# Tuning a nanobody against a bacterial HNH endonuclease

The starting design was a 123-residue nanobody that sat against a helix of a bacterial HNH endonuclease, with its CDR3 loop reaching onto the neighboring strands and loops. All structures and binding effects described here were computed, and none has been tested experimentally.

Target: MSNSWNIPLWLELEVRQRDKRCVYCGIEFTSSRISKKTAPSWEHIINDAKIITRENIALCCCSCNASKGQKELSVWLESKYCQEKNINKDTVSLIIKQALENK

Starting design: EVQLLESGGGEVQPGGSLRLSCAASGFTDSDYHMSWYRQAPGKQREWVSVIDGSGSANYAESVKGRFTISRDNAKNTLYLQMSSLRAEDTAVYYCVRYVEDEDNPNFYKFDYWGQGTLVTVKP

Modelled complex:
């Protein structure tokens, strides 16, 4: 494992190719040197560090990551943060829509 | 100055084989990982294969079983052995170096890219 999240390089490459924008709010990622607000962060869709799969590992912005924290996805989607940013089952990326369907 | 120079591209028939090389020079450290990317005309660049510092290799699903990545540390050279080539493998192939990102330690840094070598698989 090459980082603190135990994300292997091949999965990082696959996920970075898939998730060019925050999976929740859709903001385009930039280097953390440009802005921490638009830098990517690792997202475990189901908040379990042992589930390291292409279906559970995604990229989101630091703001969405901090807001979601340890909350269950469907609960977090009803939060004031998500309402204000128009984050819902219809606006999220495909990987998130798929995760919602599999629950 | 760090340089990555790809070679070995060319035209082949379907089912054929090619071996791509990437000569690396100017490195000041040894803690890096290497991969191959490709870009077909009109498409976005996609990763093909990666080899980590321990020599463990991984492949995109579309090339698994057909392509083999390897490195020769004595020659500082990365290889991609391609076999059972198909028309969809036609692309410019790029060699890429990664290091751990000091400013964002949860991610790798895409440090250097080569200029590319063209592989054409005739229909």
């Amino acid at each position: 494992m090459s980082n603190s999240w135990n994300i292997p390089l091949w999965l990082e490459l696959e996920v970075r190719q898939r998730d060019k924008r925050c999976v929740y709010c859709g903001i385009e990622f930039t280097s953390s040197r440009i802005s921490k607000k638009t830098a990517p962060s690792w997202e475990h869709i189901i908040n379990d560090a042992k589930i390291i799969t292409r279906e559970n590992i995604a990229l989101c912005c630091c703001s969405c990551n901090a807001s979601k924290g340890q909350k269950e996805l469907s609960v977090w989607l009803e939060s004031k943060y998500c309402q204000e940013k128009n984050i819902n089952k219809d606006t999220v990326s495909l990987i998130i829509k798929q995760a919602l369907e599999n629950k | 100055e760090v340089q990555l120079l790809e070679s070995g591209g060319g035209e082949v028939q379907p089912g054929g084989s090619l071996r791509l090389s990437c000569a690396a020079s100017g490195f000041t450290d040894s803690d890096y990982h290497m991969s191959w990317y490709r870009q077909a005309p009109g498409k976005q660049r996609e990763w093909v294969s990666v080899i980590d510092g321990s020599g463990s290799a991984n492949y995109a699903e579309s090339v698994k079983g057909r392509f083999t990545i390897s490195r020769d540390n004595a020659k500082n050279t990365l290889y991609l052995q391609m076999s059972s080539l198909r028309a969809e493998d036609t692309a410019v192939y790029y060699c890429v170096r990664y290091v751990e990102d000091e400013d964002n330690p949860n991610f790798y840094k895409f440090d250097y890219w080569g200029q590319g070598t063209l592989v054409t698989v005739k229909p």

Numbering runs sequentially along each chain and follows no antibody scheme. The binder's H33, W47, V50, N58, Y98 and F110 covered a hydrophobic patch formed by L9, W10 and L13 on the target helix. In CDR3, F107 nestled among target E12, P40, S41, W42 and L59, while the backbone of Y108 hydrogen-bonded to target E12 and R16. Binder N106 reached the target's N-terminal stretch and W42, and binder D103 formed a salt bridge with target R33.

Each round altered the working design, meaning the best one so far.

## Round 1: F107Y and K109S

Relative to the start, F107Y with K109S made a far poorer predicted binder. The variant had no reliable placement on the target. Binder K109 had lacked a steady contact, so suspicion falls on the hydroxyl added to the closely surrounded ring at 107, though the pair leaves that unproven.

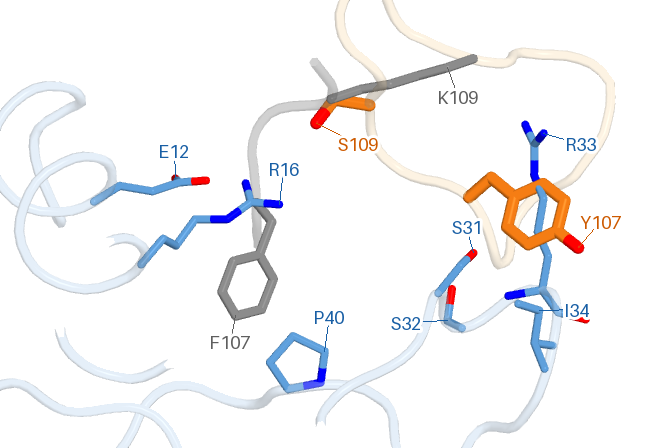
F107Y and K109S overlaid on the earlier pose near target E12, R16 and P40, with old side chains gray, new ones orange and target residues blue. Here and below, any dashes link polar atoms that lie close in one sampled model; the text counts only contacts that most of the models share.

## Round 2: V50L, Y108R and F110I

Modeling suggested that, with V50L, Y108R and F110I, the binder gained affinity. Its R108 kept the tyrosine's contacts and added a salt bridge to target E12 and hydrogen bonds to the backbone of target M1 and I7. These may have outweighed the losses: binder positions 50 and 110 let go of target L13, and binder W47 lost its backbone bond to target Q17. This became the working design.

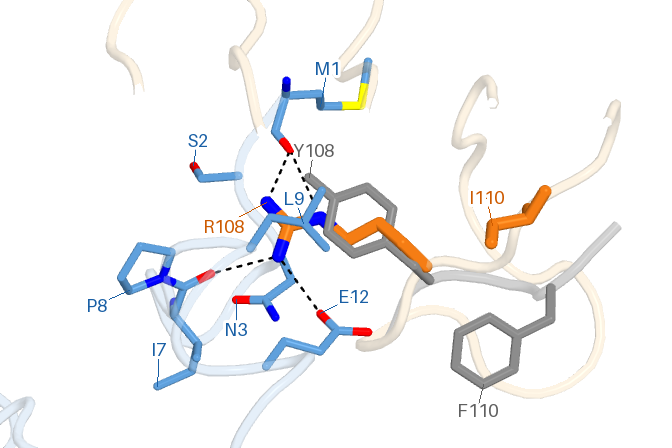
Y108R and F110I, with target M1, I7, L9 and E12.

## Round 3: N58V and R108L

Introduced into the working design, N58V and R108L produced a large loss in predicted binding. No convincing complex emerged. Leucine cannot reproduce arginine's salt bridge to target E12, and valine may have fitted poorly where binder N58 had met target W10.

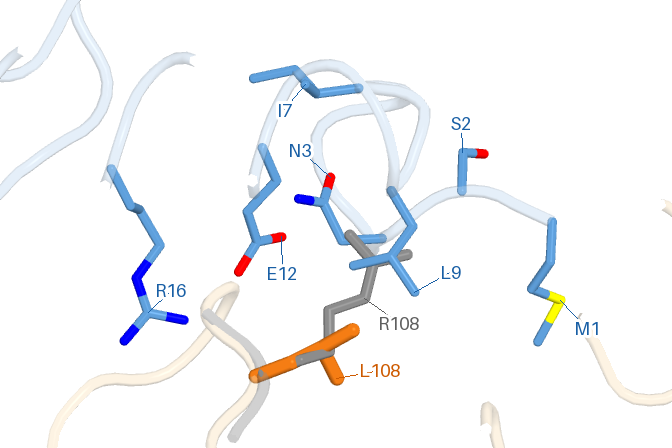
R108L beside target L9, E12 and R16.

## Round 4: N106S and F107Y

N106S with F107Y was a predicted step back from the working design. Binder S106 kept the backbone bond to target W42 and gained a bond to P40, but lost N3, S4 and W5. Binder Y107 no longer rested on target E12 or S41. New contacts from binder D103 and N104 apparently did not compensate.

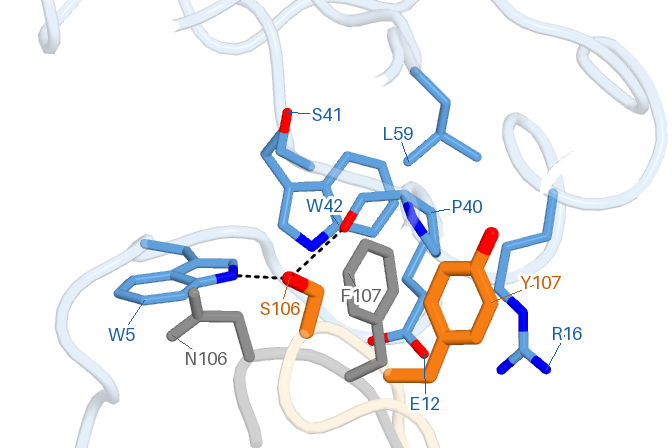
N106S and F107Y among target W5, E12, P40 and W42.

## Round 5: L50Y and N58M

Against the working design, L50Y and N58M were predicted to leave a much poorer binder. Both original residues had leaned on target W10, and the variant found no dependable pose. Two larger side chains may have crowded that part of the helix.

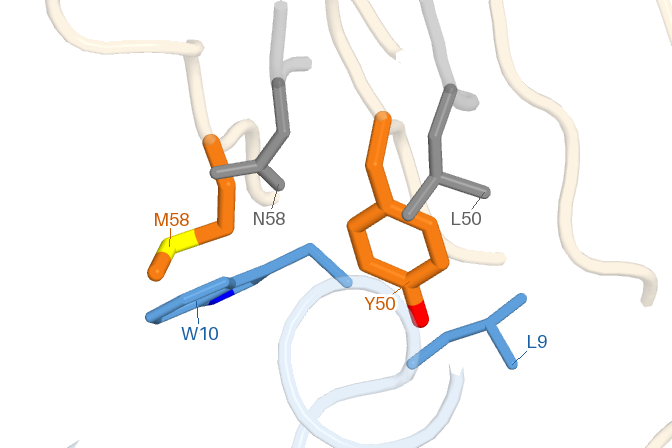
L50Y and N58M facing target L9 and W10.

## Round 6: Y98F and R108D

Y98F and R108D made the nanobody a far weaker binder in the model. Its position became uncertain. Phenylalanine preserved the ring that had covered target L9 and L13, so the likelier problem was aspartate bringing a negative charge toward target E12.

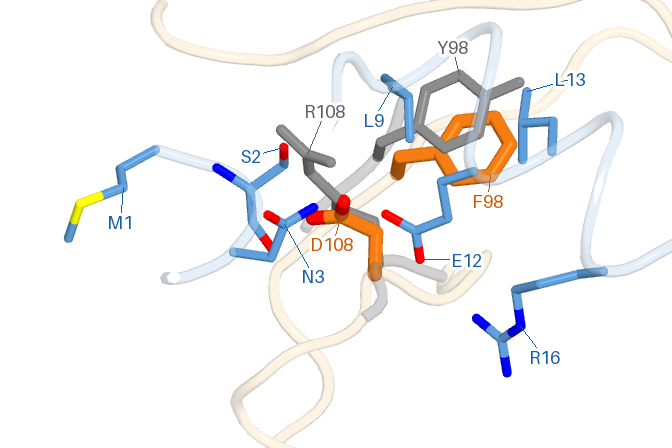
Y98F and R108D near target L9, E12 and L13.

## Round 7: Y98R and R108I

Modeling indicated that affinity fell sharply with Y98R and R108I. Again the complex could not be placed with confidence. The pair plausibly mismatched both sites, offering a charge to the target's L9 and L13 and a purely hydrophobic side chain to its E12.

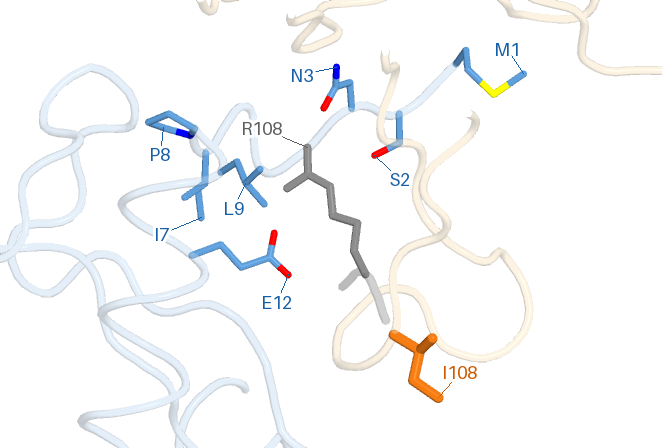
R108I alongside target M1, I7, L9 and E12.

## Round 8: D103G and R108Y

D103G and R108Y produced a loss in computed binding. Both positions kept their own backbone hydrogen bonds, but glycine gave up the packing and salt bridge with target R33, while tyrosine gave up the bridge to target E12 and the bonds to M1 and I7. Either loss could have mattered.

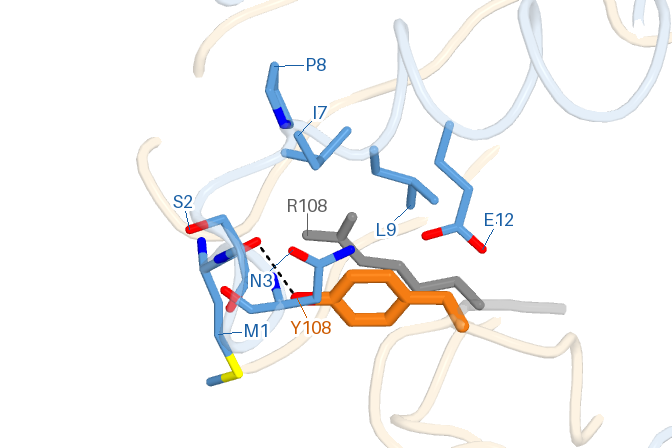
R108Y next to target M1, I7 and E12.

## Round 9: L50V and R108H

L50V with R108H was a predicted improvement on the working design. The restored binder V50 touched target L13 again, and binder W47 recovered its bond to target Q17. Binder H108 held target E12 through a hydrogen bond in place of the salt bridge, and binder N104 gained a bond to the backbone of target P40. A full positive charge at 108 therefore seemed dispensable. Both changes were carried forward.

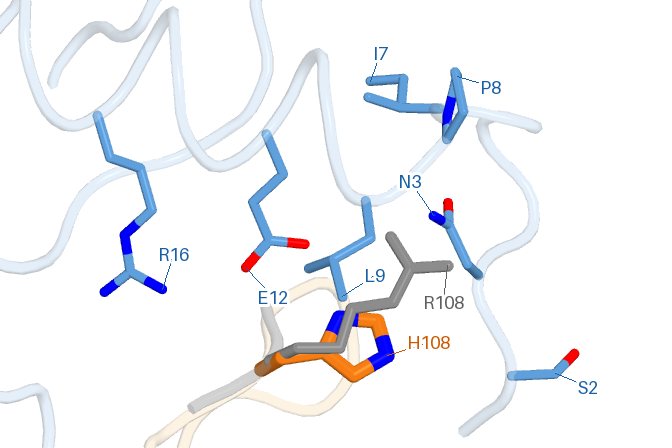
R108H with target L9, E12 and R16.

## Round 10: D29L and S35L

D29L and S35L were predicted to leave the nanobody a better binder. Its S35 had only grazed target L13, whereas leucine packed against it, and binder Y98 gained a hydrogen bond to target E12. Binder position 29 had no steady contact before or after, so fuller coverage of the hydrophobic patch is the likelier explanation, though it was not isolated. Both changes joined the working design.

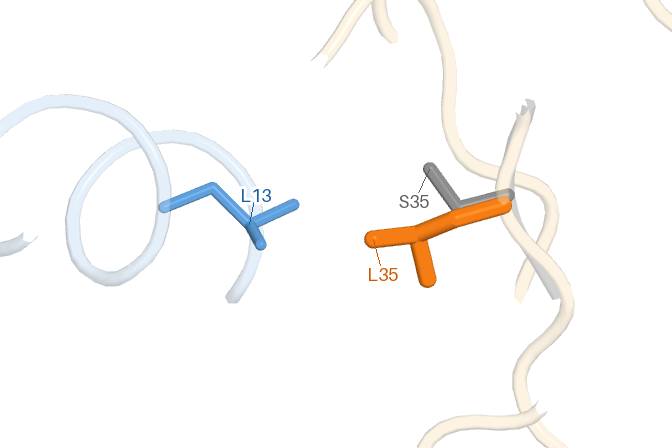
S35L beside target L13.

## Round 11: L35S, Y98L and N106S

Relative to the working design, L35S, Y98L and N106S made a roughly equivalent predicted binder. Its positions 35 and 98 now only brushed the helix. However, binder S106 formed backbone bonds to target N3 and W42, and binder W47 and V50 picked up target E14 and W10, respectively, perhaps offsetting the losses. The working design stayed as it was.

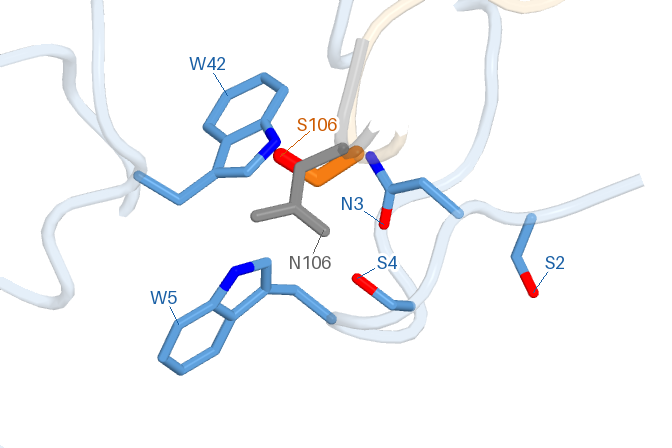
N106S near target N3, S4 and W42.

## Round 12: Y98S and N106T

Modeling suggested a large loss of affinity with Y98S and N106T. The binder shifted, and its W47 and V50 came away from target L13. Binder S98 scarcely reached target L9, and binder T106 lost the bonds to target S4 and W42. Since other changes at these positions had just been tolerated, serine may have been too small and polar at 98, or branched threonine awkward at 106.

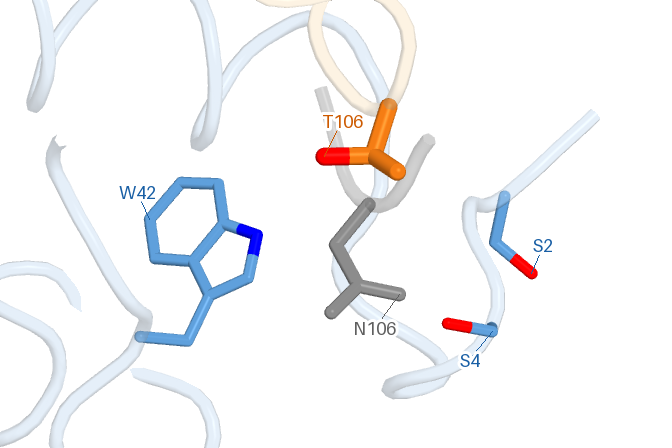
N106T with target S2, S4 and W42.

## Round 13: F107M and H108K

Introduced together, F107M and H108K produced a steep drop in predicted binding. The contacts do not explain it: binder M107 touched the same target residues as phenylalanine, and binder K108 kept the backbone bonds while forming a salt bridge with target E12.

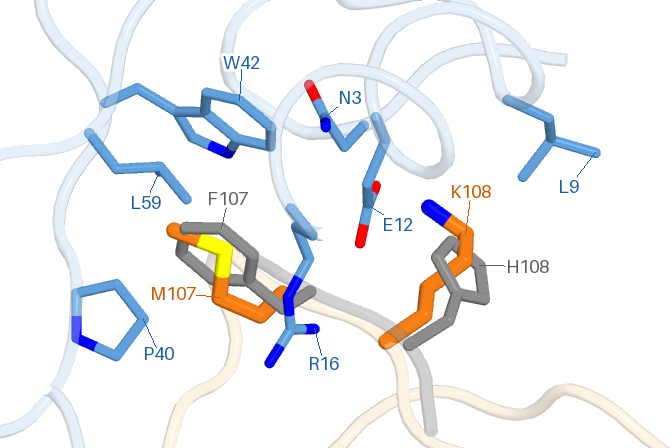
F107M and H108K among target E12, R16, P40 and W42.

## Round 14: F107D and H108Y

F107D with H108Y was a major regression in the model. Binder D107 paired with target R16, but sat near the like charge of target E12 and lost the ring's packing. Binder Y108 touched only target N3. Tyrosine had made the backbone bonds to the helix in earlier designs, which suggests that aspartate unsettled the loop.

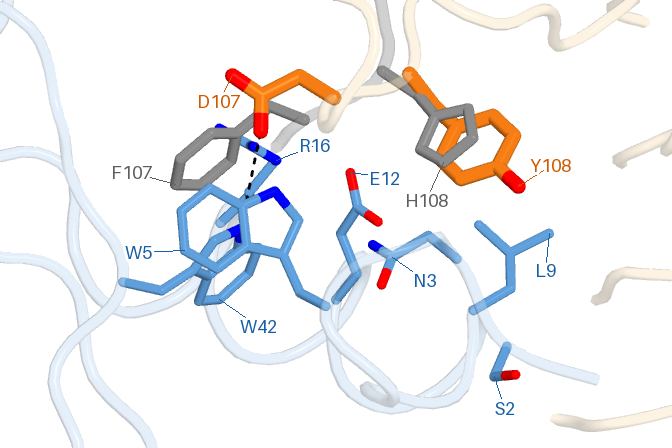
F107D and H108Y near target N3, E12, R16 and W42.

## Round 15: V50M and N104F

V50M and N104F were predicted to leave a far poorer binder. Its F104 spread over target T30, S31, S32, A39 and P40, but gave up the hydrogen bond to P40. On the helix, binder M50 lost target L13, binder Y98 lost target L9, and binder W47 lost its bond to target Q17. The extra loop contact apparently could not repay these losses.

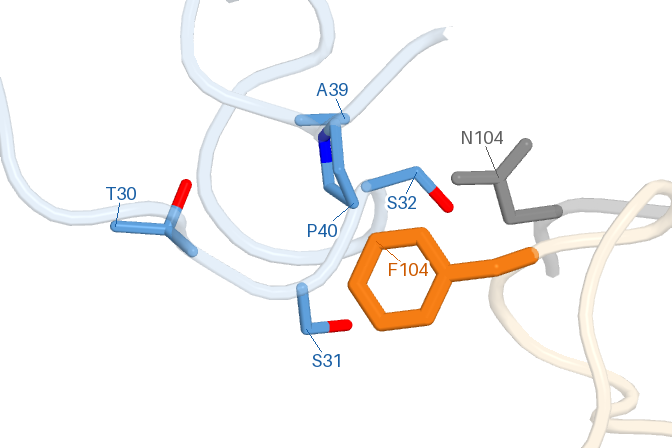
N104F beside target T30, S31, S32, A39 and P40.

## Round 16: N58L, N104S and F107Y

N58L, N104S and F107Y made the expected binding much weaker. No trustworthy pose remained to interpret. All three binder positions had touched the target, but tyrosine at 107 was the feature shared with rounds 1 and 4, adding to the suspicion that its hydroxyl fits poorly.

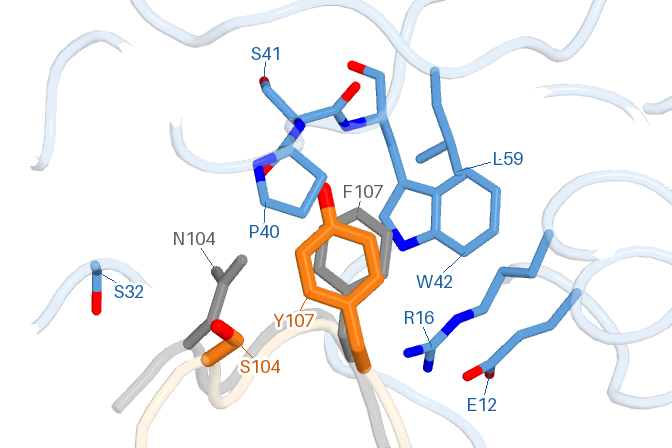
F107Y and N104S with target R16, P40, W42 and L59.

## Round 17: N58H, Y98I and N106S

Modeling suggested that the binder roughly retained its affinity with N58H, Y98I and N106S. Its H58 still lay against target W10, and its S106 made backbone bonds to target N3 and W42. Binder I98 had no lasting contact, so the tyrosine seemed replaceable, at least alongside serine at 106. These changes were not kept.

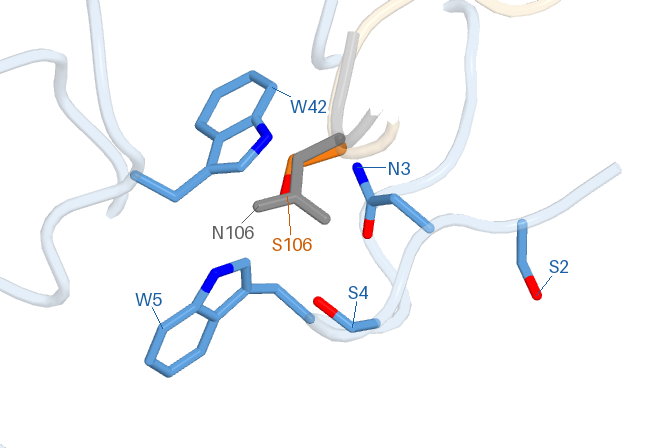
N106S alongside target N3, W5 and W42.

## Round 18: Y98D, N106F and H108V

Y98D, N106F and H108V produced a large loss in modeled binding. The variant had no well-defined pose. Aspartate near target E12, a bulky ring where asparagine had bonded to target S4, and valine's inability to offer E12 a side-chain hydrogen bond could each have contributed.

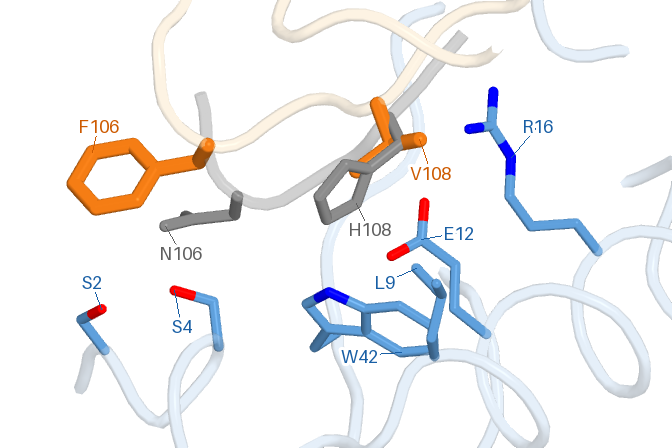
N106F and H108V overlaid on the earlier pose near target S4, E12, R16 and W42.

## What this target wants from a binder

The best design came from round 10 and was predicted to bind far better than the start, with a confidently modeled interface. Its net changes were D29L, S35L, Y108H and F110I.

Final design: EVQLLESGGGEVQPGGSLRLSCAASGFTLSDYHMLWYRQAPGKQREWVSVIDGSGSANYAESVKGRFTISRDNAKNTLYLQMSSLRAEDTAVYYCVRYVEDEDNPNFHKIDYWGQGTLVTVKP

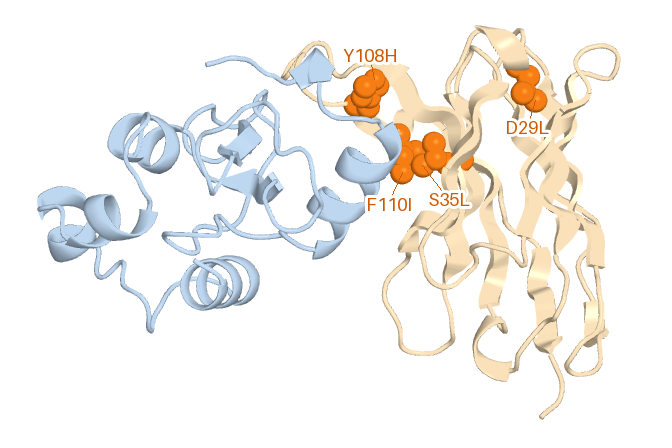
The final complex, with the target pale blue, the binder pale orange and side chains that differ from the start as orange spheres.

The predictions favor hydrophobic cover for the target's L9, W10 and L13, supplied here by binder L35, W47 and a compact V50, with help from H33, N58 and Y98. Leucine or isoleucine could stand in at binder position 98 alongside serine at 106, whereas variants with serine or a charge at 98 fared badly.

In CDR3, they favor phenylalanine at 107 against target R16, P40, W42 and L59, and histidine or arginine at 108 to engage target E12 while the backbone bonds to E12 and R16. They also favor asparagine or serine at binder position 106, preserving the backbone bond to target W42, and aspartate at 103 opposite target R33.

Because every round combined changes, these preferences are inferences. Within that limit, the predictions argue against replacing the binder's F107, placing an acidic or purely aliphatic side chain at 108, or enlarging position 50 to methionine or tyrosine.